The target was an HTH marR-type domain-containing protein with this sequence: MKSSDWRVFVYLSHHQNSTLAPICEFYQMDKAILSRVVSKLAKLEYIEFLKADDKREKIITLSAKGKEIFFDANVCIRKYEKEILDILDEQDQEVLLKLLDYINEKI

The starting binder was a nanobody, numbered sequentially along its chain: QVQLAESGGGLVQPGGSLRLSCSASGGTSYFQISGWYRQAPGKQRELVASIKGGSSGKTNYADSVKGRFTISRDNVEKRVYLEMNNLKPEDTAVYYCNADRLFFLYWGQGTQVTVSS

Predicted structure:
């Protein structure tokens, strides 16, 4: 599961449902990349499409299967996050995050 | 544990200005994305503005606030700001700061902004 896949899961866990535009706008990600992620997660049955009042925009939400996968992954990822942060002081945490941003900008 | 705190909300007359501030505790104050959302009574929470961390500092705004609101980051004070100018009654809402760090999103408790004569 790539980091952009996980961002969609996390966003929908906080917002329950959304169109694509707010997700693109918040993360400032390429709309084509987000569209491919959404198609992939829908094919895996992790997200569902809901009817929208505006037919031009699809509303997405986590499926029951998607919520179950998110719950299991969330437990695991929170343990890893804690392990990483617990061994780094505040200065080293900042360096790590800046390096990750740099790498993400190049790919 | 990362915690975000908003300040600067309040009551202001139409046409007035406010500056919201968001600070973080519980680790480094570097966030990969920071943003402001708002929620008016009976409405869904909507994105107001976002700003990237790092050198780019690229910003995005909702159409309803373009030209009136400015999001910025102060790396010395380690705060994210929302400067709101020419406020209108329709800007009345609870404003939440929000941040993307590592694997998760974090939210503040919200600060009330009320625009009324």

All structures and binding outcomes described here were predicted by computation, and none was measured.

Design 1 made the binder mutations Tyr30→Asp, Ile33→Lys and Ile51→Val. In CDR1, Tyr30 had rested on target Glu94, Leu97 and Lys98 and hydrogen-bonded to Asp101, while Ile33 lay against target Phe26 and Tyr27. Ile51, in CDR2, had only grazed target Gln28. In this binder, the mutations greatly reduced predicted binding, so the starting sequence remained the baseline, the best design so far. No reliable complex emerged, perhaps because charges had replaced side chains that covered nonpolar surface.

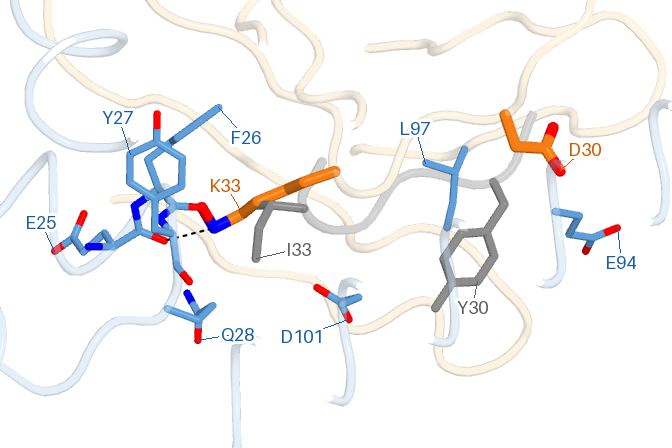
Tyr30→Asp and Ile33→Lys near target Phe26, Tyr27, Leu97 and Asp101, with old side chains gray, new ones orange and target residues blue. In every panel, a dashed line is a polar contact in that particular model; only those that persist from model to model count as bonds in the text.

Design 2 combined Gln32→Tyr in CDR1 with Asp100→Glu in CDR3. Gln32 had hydrogen-bonded to target Asp101, and Asp100 had formed a salt bridge with target Arg7 beside Phe26 and Tyr27. With both mutations applied, predicted binding was enhanced, and this became the baseline. Tyr32 lay against target Leu97 and Asp101, while Glu100 kept the salt bridge. The ring probably covered more of the target helix, though either mutation could have supplied the gain.

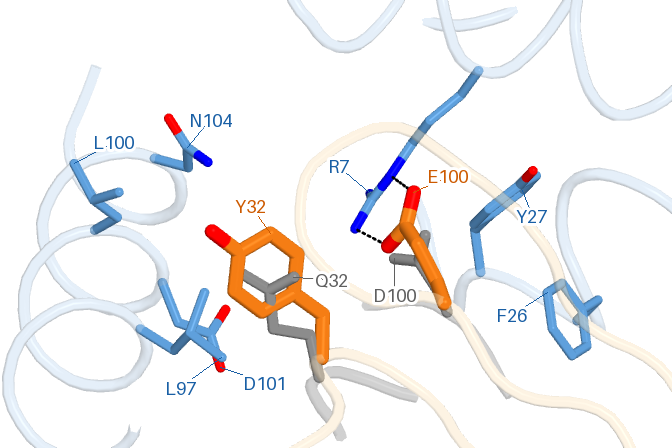
Gln32→Tyr and Asp100→Glu with target Arg7, Tyr27, Leu97 and Asp101.

Design 3 paired Phe31→Leu with Phe104→Asn. Phe31 had no lasting target contact, whereas Phe104, in CDR3, had touched target Trp6, Ile77, Arg78 and Glu81. Once these mutations were made, the modelled interaction was undermined, and the baseline stood. Binder Asn104 hydrogen-bonded to target Asn74 and touched Arg78. Leu31 found no partner, and neighbouring Tyr30 lost its hold on target Asp101. Either lost aromatic packing or a disturbed CDR1 could have been responsible.

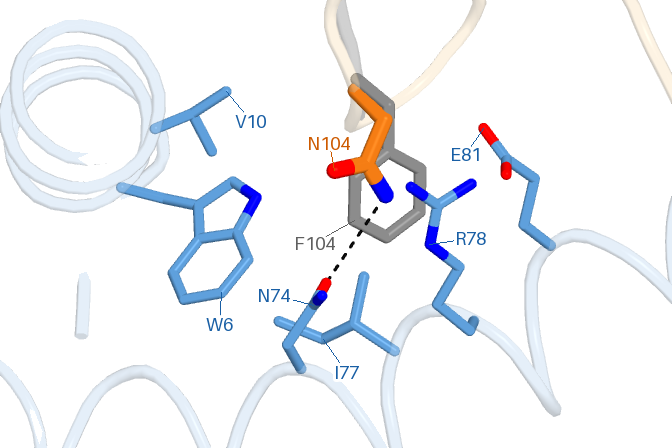
Phe104→Asn among target Trp6, Asn74, Ile77, Arg78 and Glu81.

Design 4 tried Phe104→Asn with Tyr30→Phe. The tyrosine had contacted target Leu97 and Lys98 and hydrogen-bonded to Asp101. With this pair in place, predicted binding was stronger than for the baseline, and both were carried forward. Phe30 settled among target Leu85, Gln93, Leu96, Leu97 and Leu100, while binder Asn104 bonded to target Asn74 and, through its backbone, Glu81. Removing the hydroxyl probably let the ring enter a leucine-rich patch without burying a polar group, although that mutation was not tested alone.

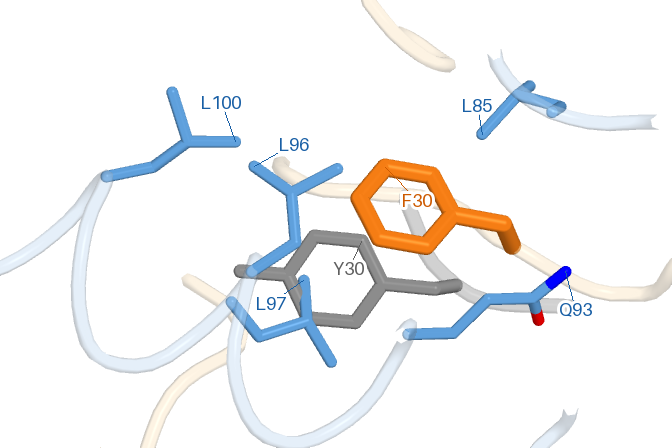
Tyr30→Phe among target Leu85, Leu96, Leu97 and Leu100, with the old binder laid onto the new pose.

Design 5 made Phe30→Tyr and Ser56→Arg. Phe30 had occupied the leucine patch, and Ser56, in CDR2, had hydrogen-bonded to target Asp101. Once these were introduced, the computed interaction weakened sharply, and neither was kept. Tyr30 retained only target Leu97, and Arg56 made no stable contact. This fitted the idea that the patch disfavors a hydroxyl, though losing the serine's bond may also have mattered.

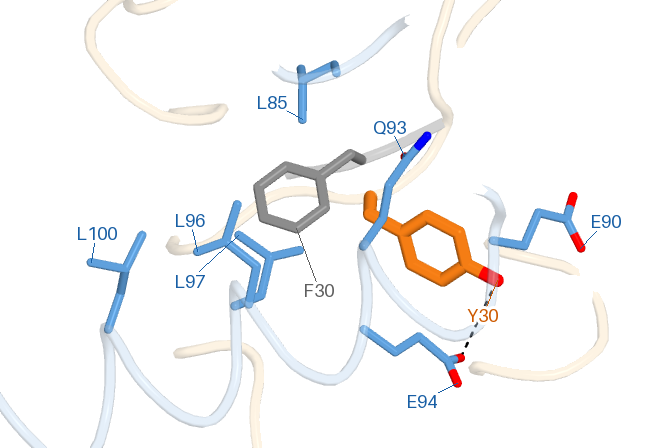
Phe30→Tyr beside target Leu85, Gln93, Leu96, Leu97 and Leu100.

Design 6 changed CDR3 through Asn98→Thr and Phe103→Trp. Asn98 had touched target Phe26, and Phe103 had nestled against target Ile77, Glu81 and Ile84, with backbone hydrogen bonds to Trp6 and Glu81. The variant was predicted to engage the target less strongly than the baseline did and was set aside. Thr98 kept its contact, but Trp103 lost the backbone bond to target Glu81, and binder Phe30 left target Leu85, Gln93 and Leu96. The larger ring may have shifted how the binder sat.

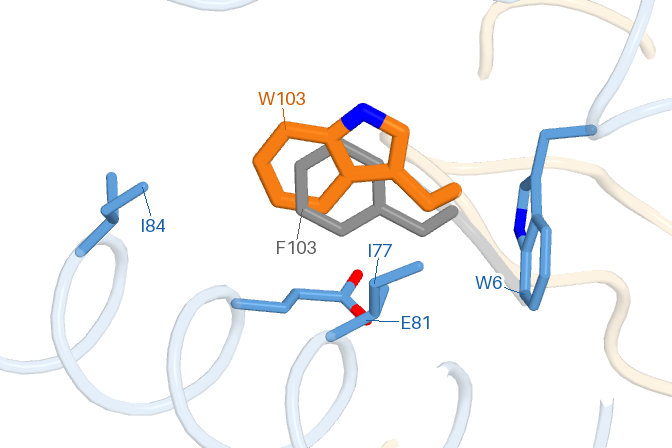
Phe103→Trp with target Trp6, Ile77, Glu81 and Ile84.

Design 7 carried Lys52→Gly and Glu100→Leu. Lys52 had leaned on target Gln28, and Glu100 had paired with target Arg7 while touching Tyr27. In this binder, the mutations left predicted binding essentially unaltered, and the baseline stayed. Gly52 scarcely reached target Gln28, and binder Leu100 kept the contact with target Tyr27 without the salt bridge. That charge pair therefore seemed dispensable, unless new contacts, such as a backbone bond from binder Gly54 to target Asp101, compensated.

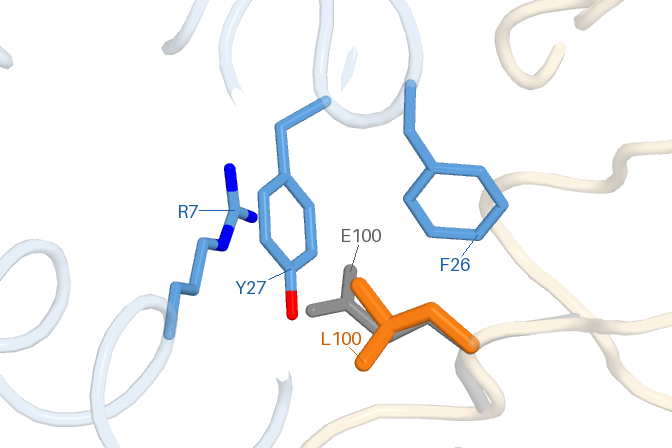
Glu100→Leu near target Arg7, Phe26 and Tyr27.

Design 8 introduced Gly35→Glu and Ser55→Pro. Gly35 had brushed target Phe26, and Ser55 had skimmed target Lys98 and Asp101. With these applied, expected binding was greatly reduced, and both were dropped. Pro55 touched target Lys98 and Glu35 had no steady partner, while binder Ile33, Tyr37 and Leu47 lost contacts with target Tyr27, Tyr11 and Glu25, respectively. A charged side chain replacing glycine may have crowded this face, or proline may have distorted CDR2.

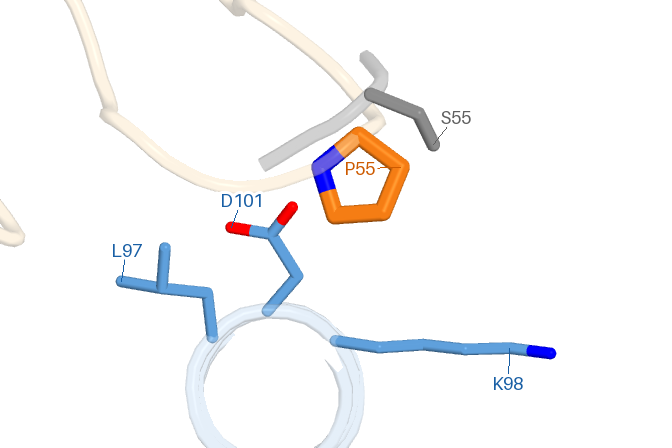
Ser55→Pro near target Leu97, Lys98 and Asp101, with the old binder laid onto the new pose.

Design 9 joined Gly53→Ala to Phe103→Asn. Gly53, in CDR2, had made glancing contact with target Leu97 and Asp101, and Phe103 had covered target Ile77, Glu81 and Ile84. Once the mutations were made, the predicted interaction was severely undermined, leaving the baseline unchanged. The binder could not be placed with confidence. A small amide would plausibly be a poor substitute for a ring against the target's isoleucines.

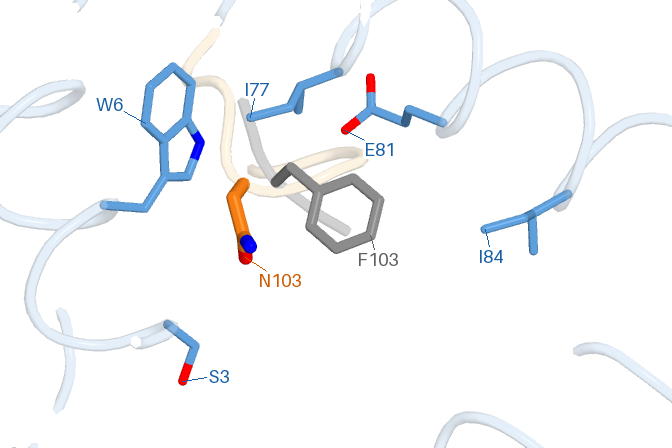
Phe103→Asn near target Trp6, Ile77, Glu81 and Ile84, with the variant laid onto the earlier design's pose.

Design 10 comprised Ser55→Asp, Leu102→Phe and Tyr106→Phe. Ser55 had been marginal to the interface. In CDR3, Leu102 had fitted against target Ile84 and Leu85, and both its backbone and Tyr106 had hydrogen-bonded to target Glu81. With these mutations in place, modelled binding was far weaker than for the baseline, which was retained. Phe102 lay on target Glu81 and Leu97, Asp55 and Phe106 lacked stable contacts, and binder Phe30 lost much of its patch. Added bulk and the missing hydrogen bonds were both plausible causes.

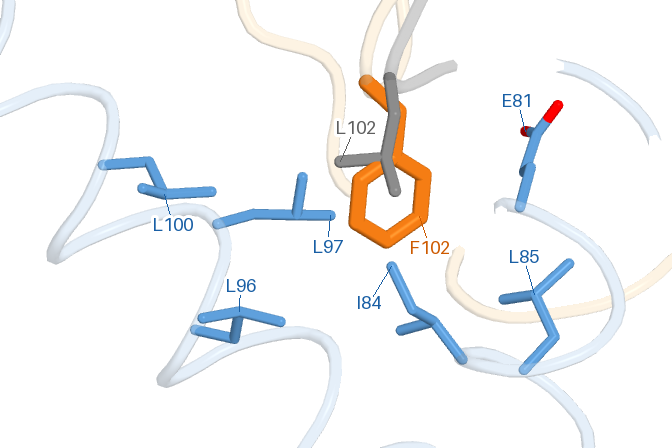
Leu102→Phe among target Glu81, Ile84, Leu85 and Leu97.

Design 11 altered CDR3 with Arg101→Asn, Phe103→Ile and Leu105→Val. Arg101 had touched target Glu81 and Leu85, Phe103 had lain along the same helix, and Leu105 had sat among target Val10, Tyr11, His14 and Phe26. Once these were introduced, the predicted interaction weakened greatly, and none was kept. No dependable pose was available to explain why, but shrinking all three side chains probably removed too much packing.

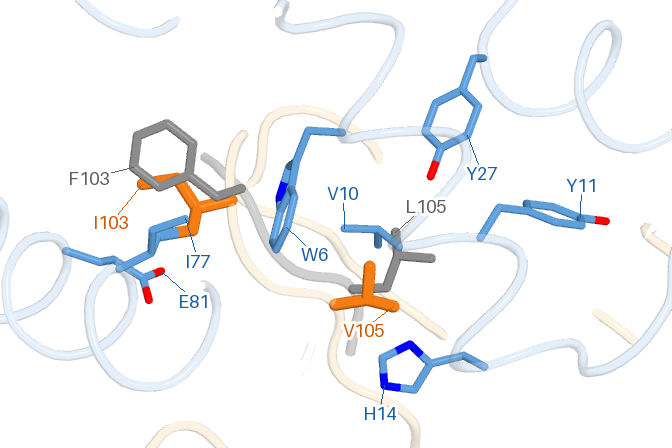
Phe103→Ile and Leu105→Val with target Trp6, Val10, Tyr11, His14 and Ile77.

Design 12 made Tyr32→Arg and Ile33→Ala. Tyr32 had packed along target Leu97 and Leu100, with hydrogen bonds to target Asp101, Asn104 and the Leu100 backbone. Ile33 had touched target Phe26 and Tyr27. The variant was computed to engage the target about as strongly as the baseline did and was not adopted. Arg32 still contacted both leucines, despite lying near the like charge of target Arg7, and Ala33 still reached target Phe26. Arginine's long aliphatic stem may have stood in for the ring.

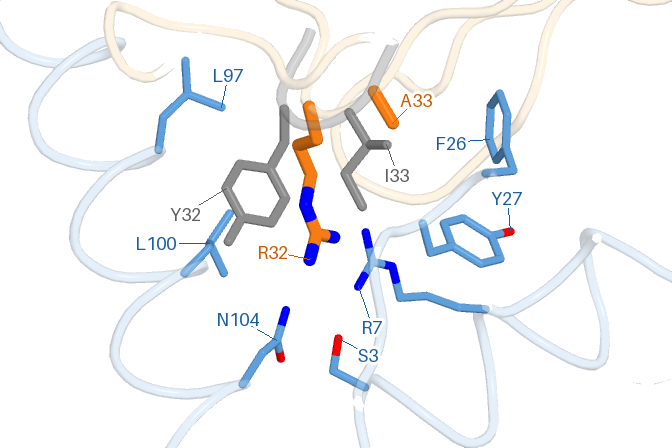
Tyr32→Arg and Ile33→Ala near target Arg7, Phe26, Leu97 and Leu100.

Design 13 combined Ser50→Val with Tyr106→Pro. Ser50, in CDR2, had hydrogen-bonded to the backbone of target Glu25 and Phe26, and Tyr106 to target Glu81. In this binder, the pair reduced predicted binding, so the baseline held. Val50 still touched target Phe26, Pro106 had no lasting contact, and binder Asn104 lost its bond to target Asn74. Neither new side chain could donate a hydrogen bond, which likely contributed.

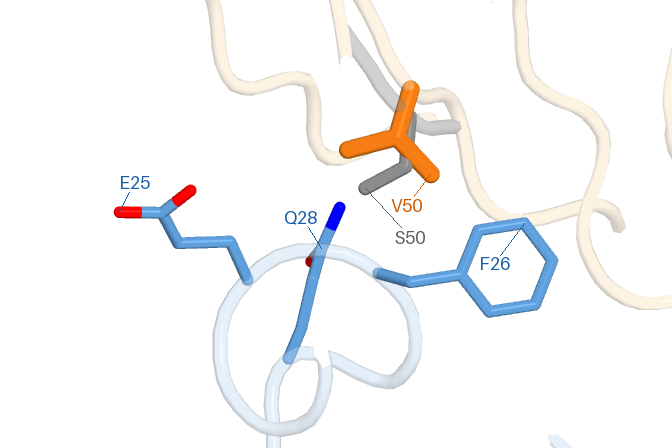
Ser50→Val beside target Glu25, Phe26 and Gln28.

Design 14 changed CDR1 through Ile33→Asn and Ser34→Pro. Ile33 had rested on target Phe26 and Tyr27, while Ser34 only just reached target Phe26. With both applied, modelled binding was much reduced, and they were discarded. Asn33 hardly met the target, Pro34 made no steady contact, and binder framework residues Tyr37 and Leu47 lost contacts. Polarity beside the aromatic rings, or proline's constraint on the backbone, may have loosened this face.

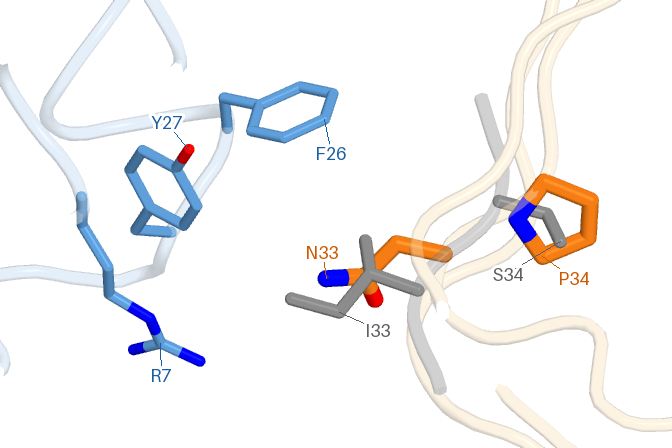
Ile33→Asn and Ser34→Pro near target Arg7, Phe26 and Tyr27.

Design 15 carried Gly53→Glu, Ser56→His and Leu105→Asn. Gly53 had skirted target Leu97 and Asp101, Ser56 had bonded to that aspartate, and Leu105 had filled the space by target Val10, Tyr11, His14 and Phe26. Once these were made, the computed interaction was badly undermined, and the baseline remained. Glu53 touched target Leu97, His56 had no stable partner, and Asn105 kept only target Phe26 while adding a bond to Tyr27. An amide probably suited this largely aromatic site poorly, and target Asp101 may have repelled the glutamate.

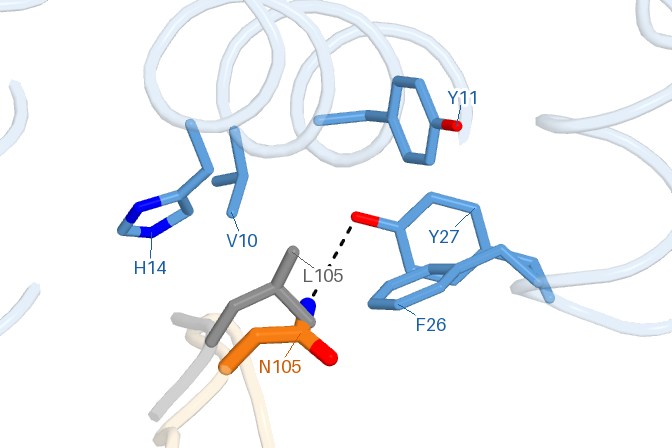
Leu105→Asn among target Val10, Tyr11, His14, Phe26 and Tyr27.

Design 16 introduced Phe30→Trp, Ile51→Tyr and Gly54→His. Phe30 had sat in the leucine patch, Ile51 had grazed target Gln28, and Gly54 had lightly met target Leu97, Lys98 and Asp101. With these in place, predicted binding was far weaker than for the baseline, and none was retained. No trustworthy complex resulted. Each mutation added bulk, so crowding was plausible but could not be assigned to one position.

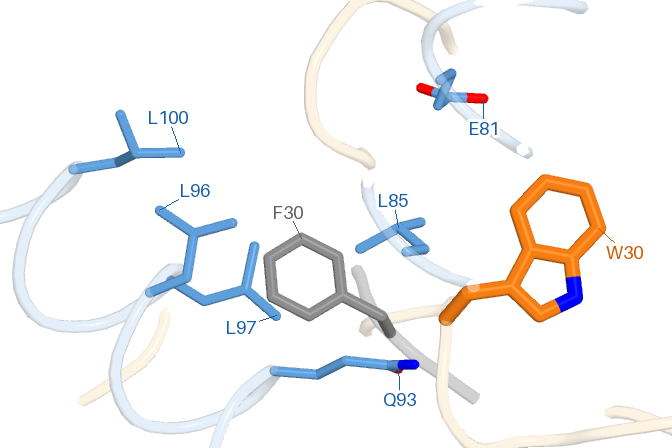
Phe30→Trp with target Leu85, Gln93, Leu96, Leu97 and Leu100.

Design 17 comprised Ser29→Arg, Ile33→Val and Gly53→Ser. Ser29 had no steady contact, Ile33 had lain on target Phe26 and Tyr27, and Gly53 had brushed target Leu97 and Asp101. Once these were introduced, the predicted interaction strengthened, and this became the baseline. Arg29 remained free, Val33 kept target Phe26, and Ser53 rested on target Leu97. Binder Ser55 gained a backbone bond to target Asp101, while binder Leu102 and Leu105 reached target Leu96 and Tyr27, respectively. Small size adjustments may have improved the fit, though no single mutation could be credited.

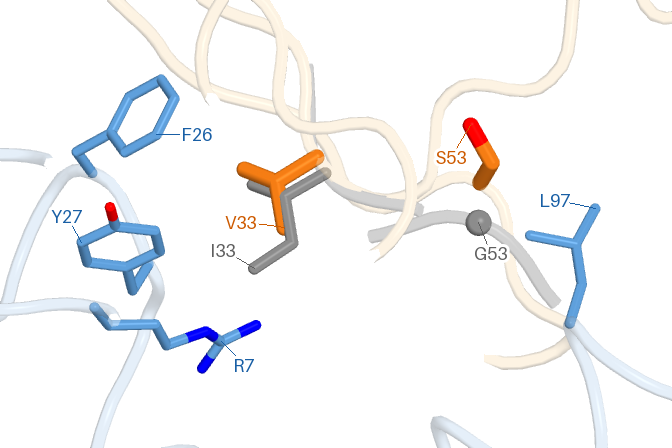
Ile33→Val and Gly53→Ser near target Phe26, Tyr27 and Leu97.

Design 17 was the best overall, with predicted binding far better than at the start. It carried Ser29→Arg, Tyr30→Phe, Gln32→Tyr, Ile33→Val, Gly53→Ser, Asp100→Glu and Phe104→Asn, giving this sequence: QVQLAESGGGLVQPGGSLRLSCSASGGTRFFYVSGWYRQAPGKQRELVASIKSGSSGKTNYADSVKGRFTISRDNVEKRVYLEMNNLKPEDTAVYYCNAERLFNLYWGQGTQVTVSS

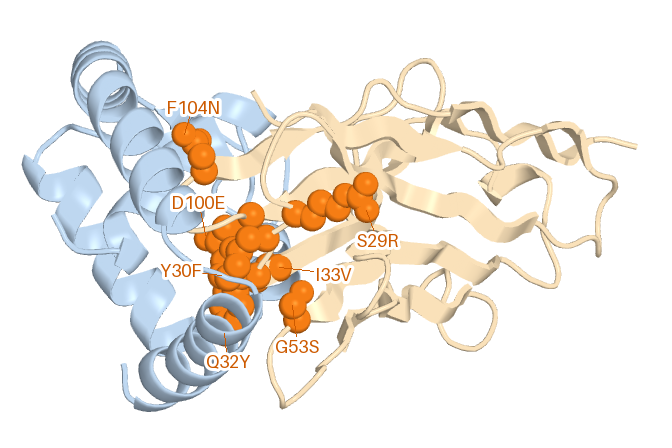
The whole final complex, with the target pale blue, the binder pale orange and side chains that differ from the start as orange spheres.

Because mutations always came in groups, the preferences at single positions remained inferences. The predictions favored closely fitted hydrophobic side chains on the binder: Phe30 in the target's leucine patch, Leu102 and Phe103 along the target helix from Ile77 to Leu85, and Leu105 by target Val10, Tyr11 and Phe26. They also favored a large side chain at binder position 32, such as tyrosine, over target Leu97 and Leu100, and a modest nonpolar one at 33 against target Phe26.

Around that core, the favored design kept hydrogen bonds from binder Ser50 to the target backbone, Ser56 to target Asp101, Asn104 to target Asn74 and Tyr106 to target Glu81. Binder Tyr37, Leu47 and Trp107 supplied framework contacts but were never varied, and the salt bridge to target Arg7 appeared optional. The predictions disfavored designs with polar groups at binder positions 30, 33, 103 or 105, bulkier rings at 30, 102 or 103, or proline at 34, 55 or 106.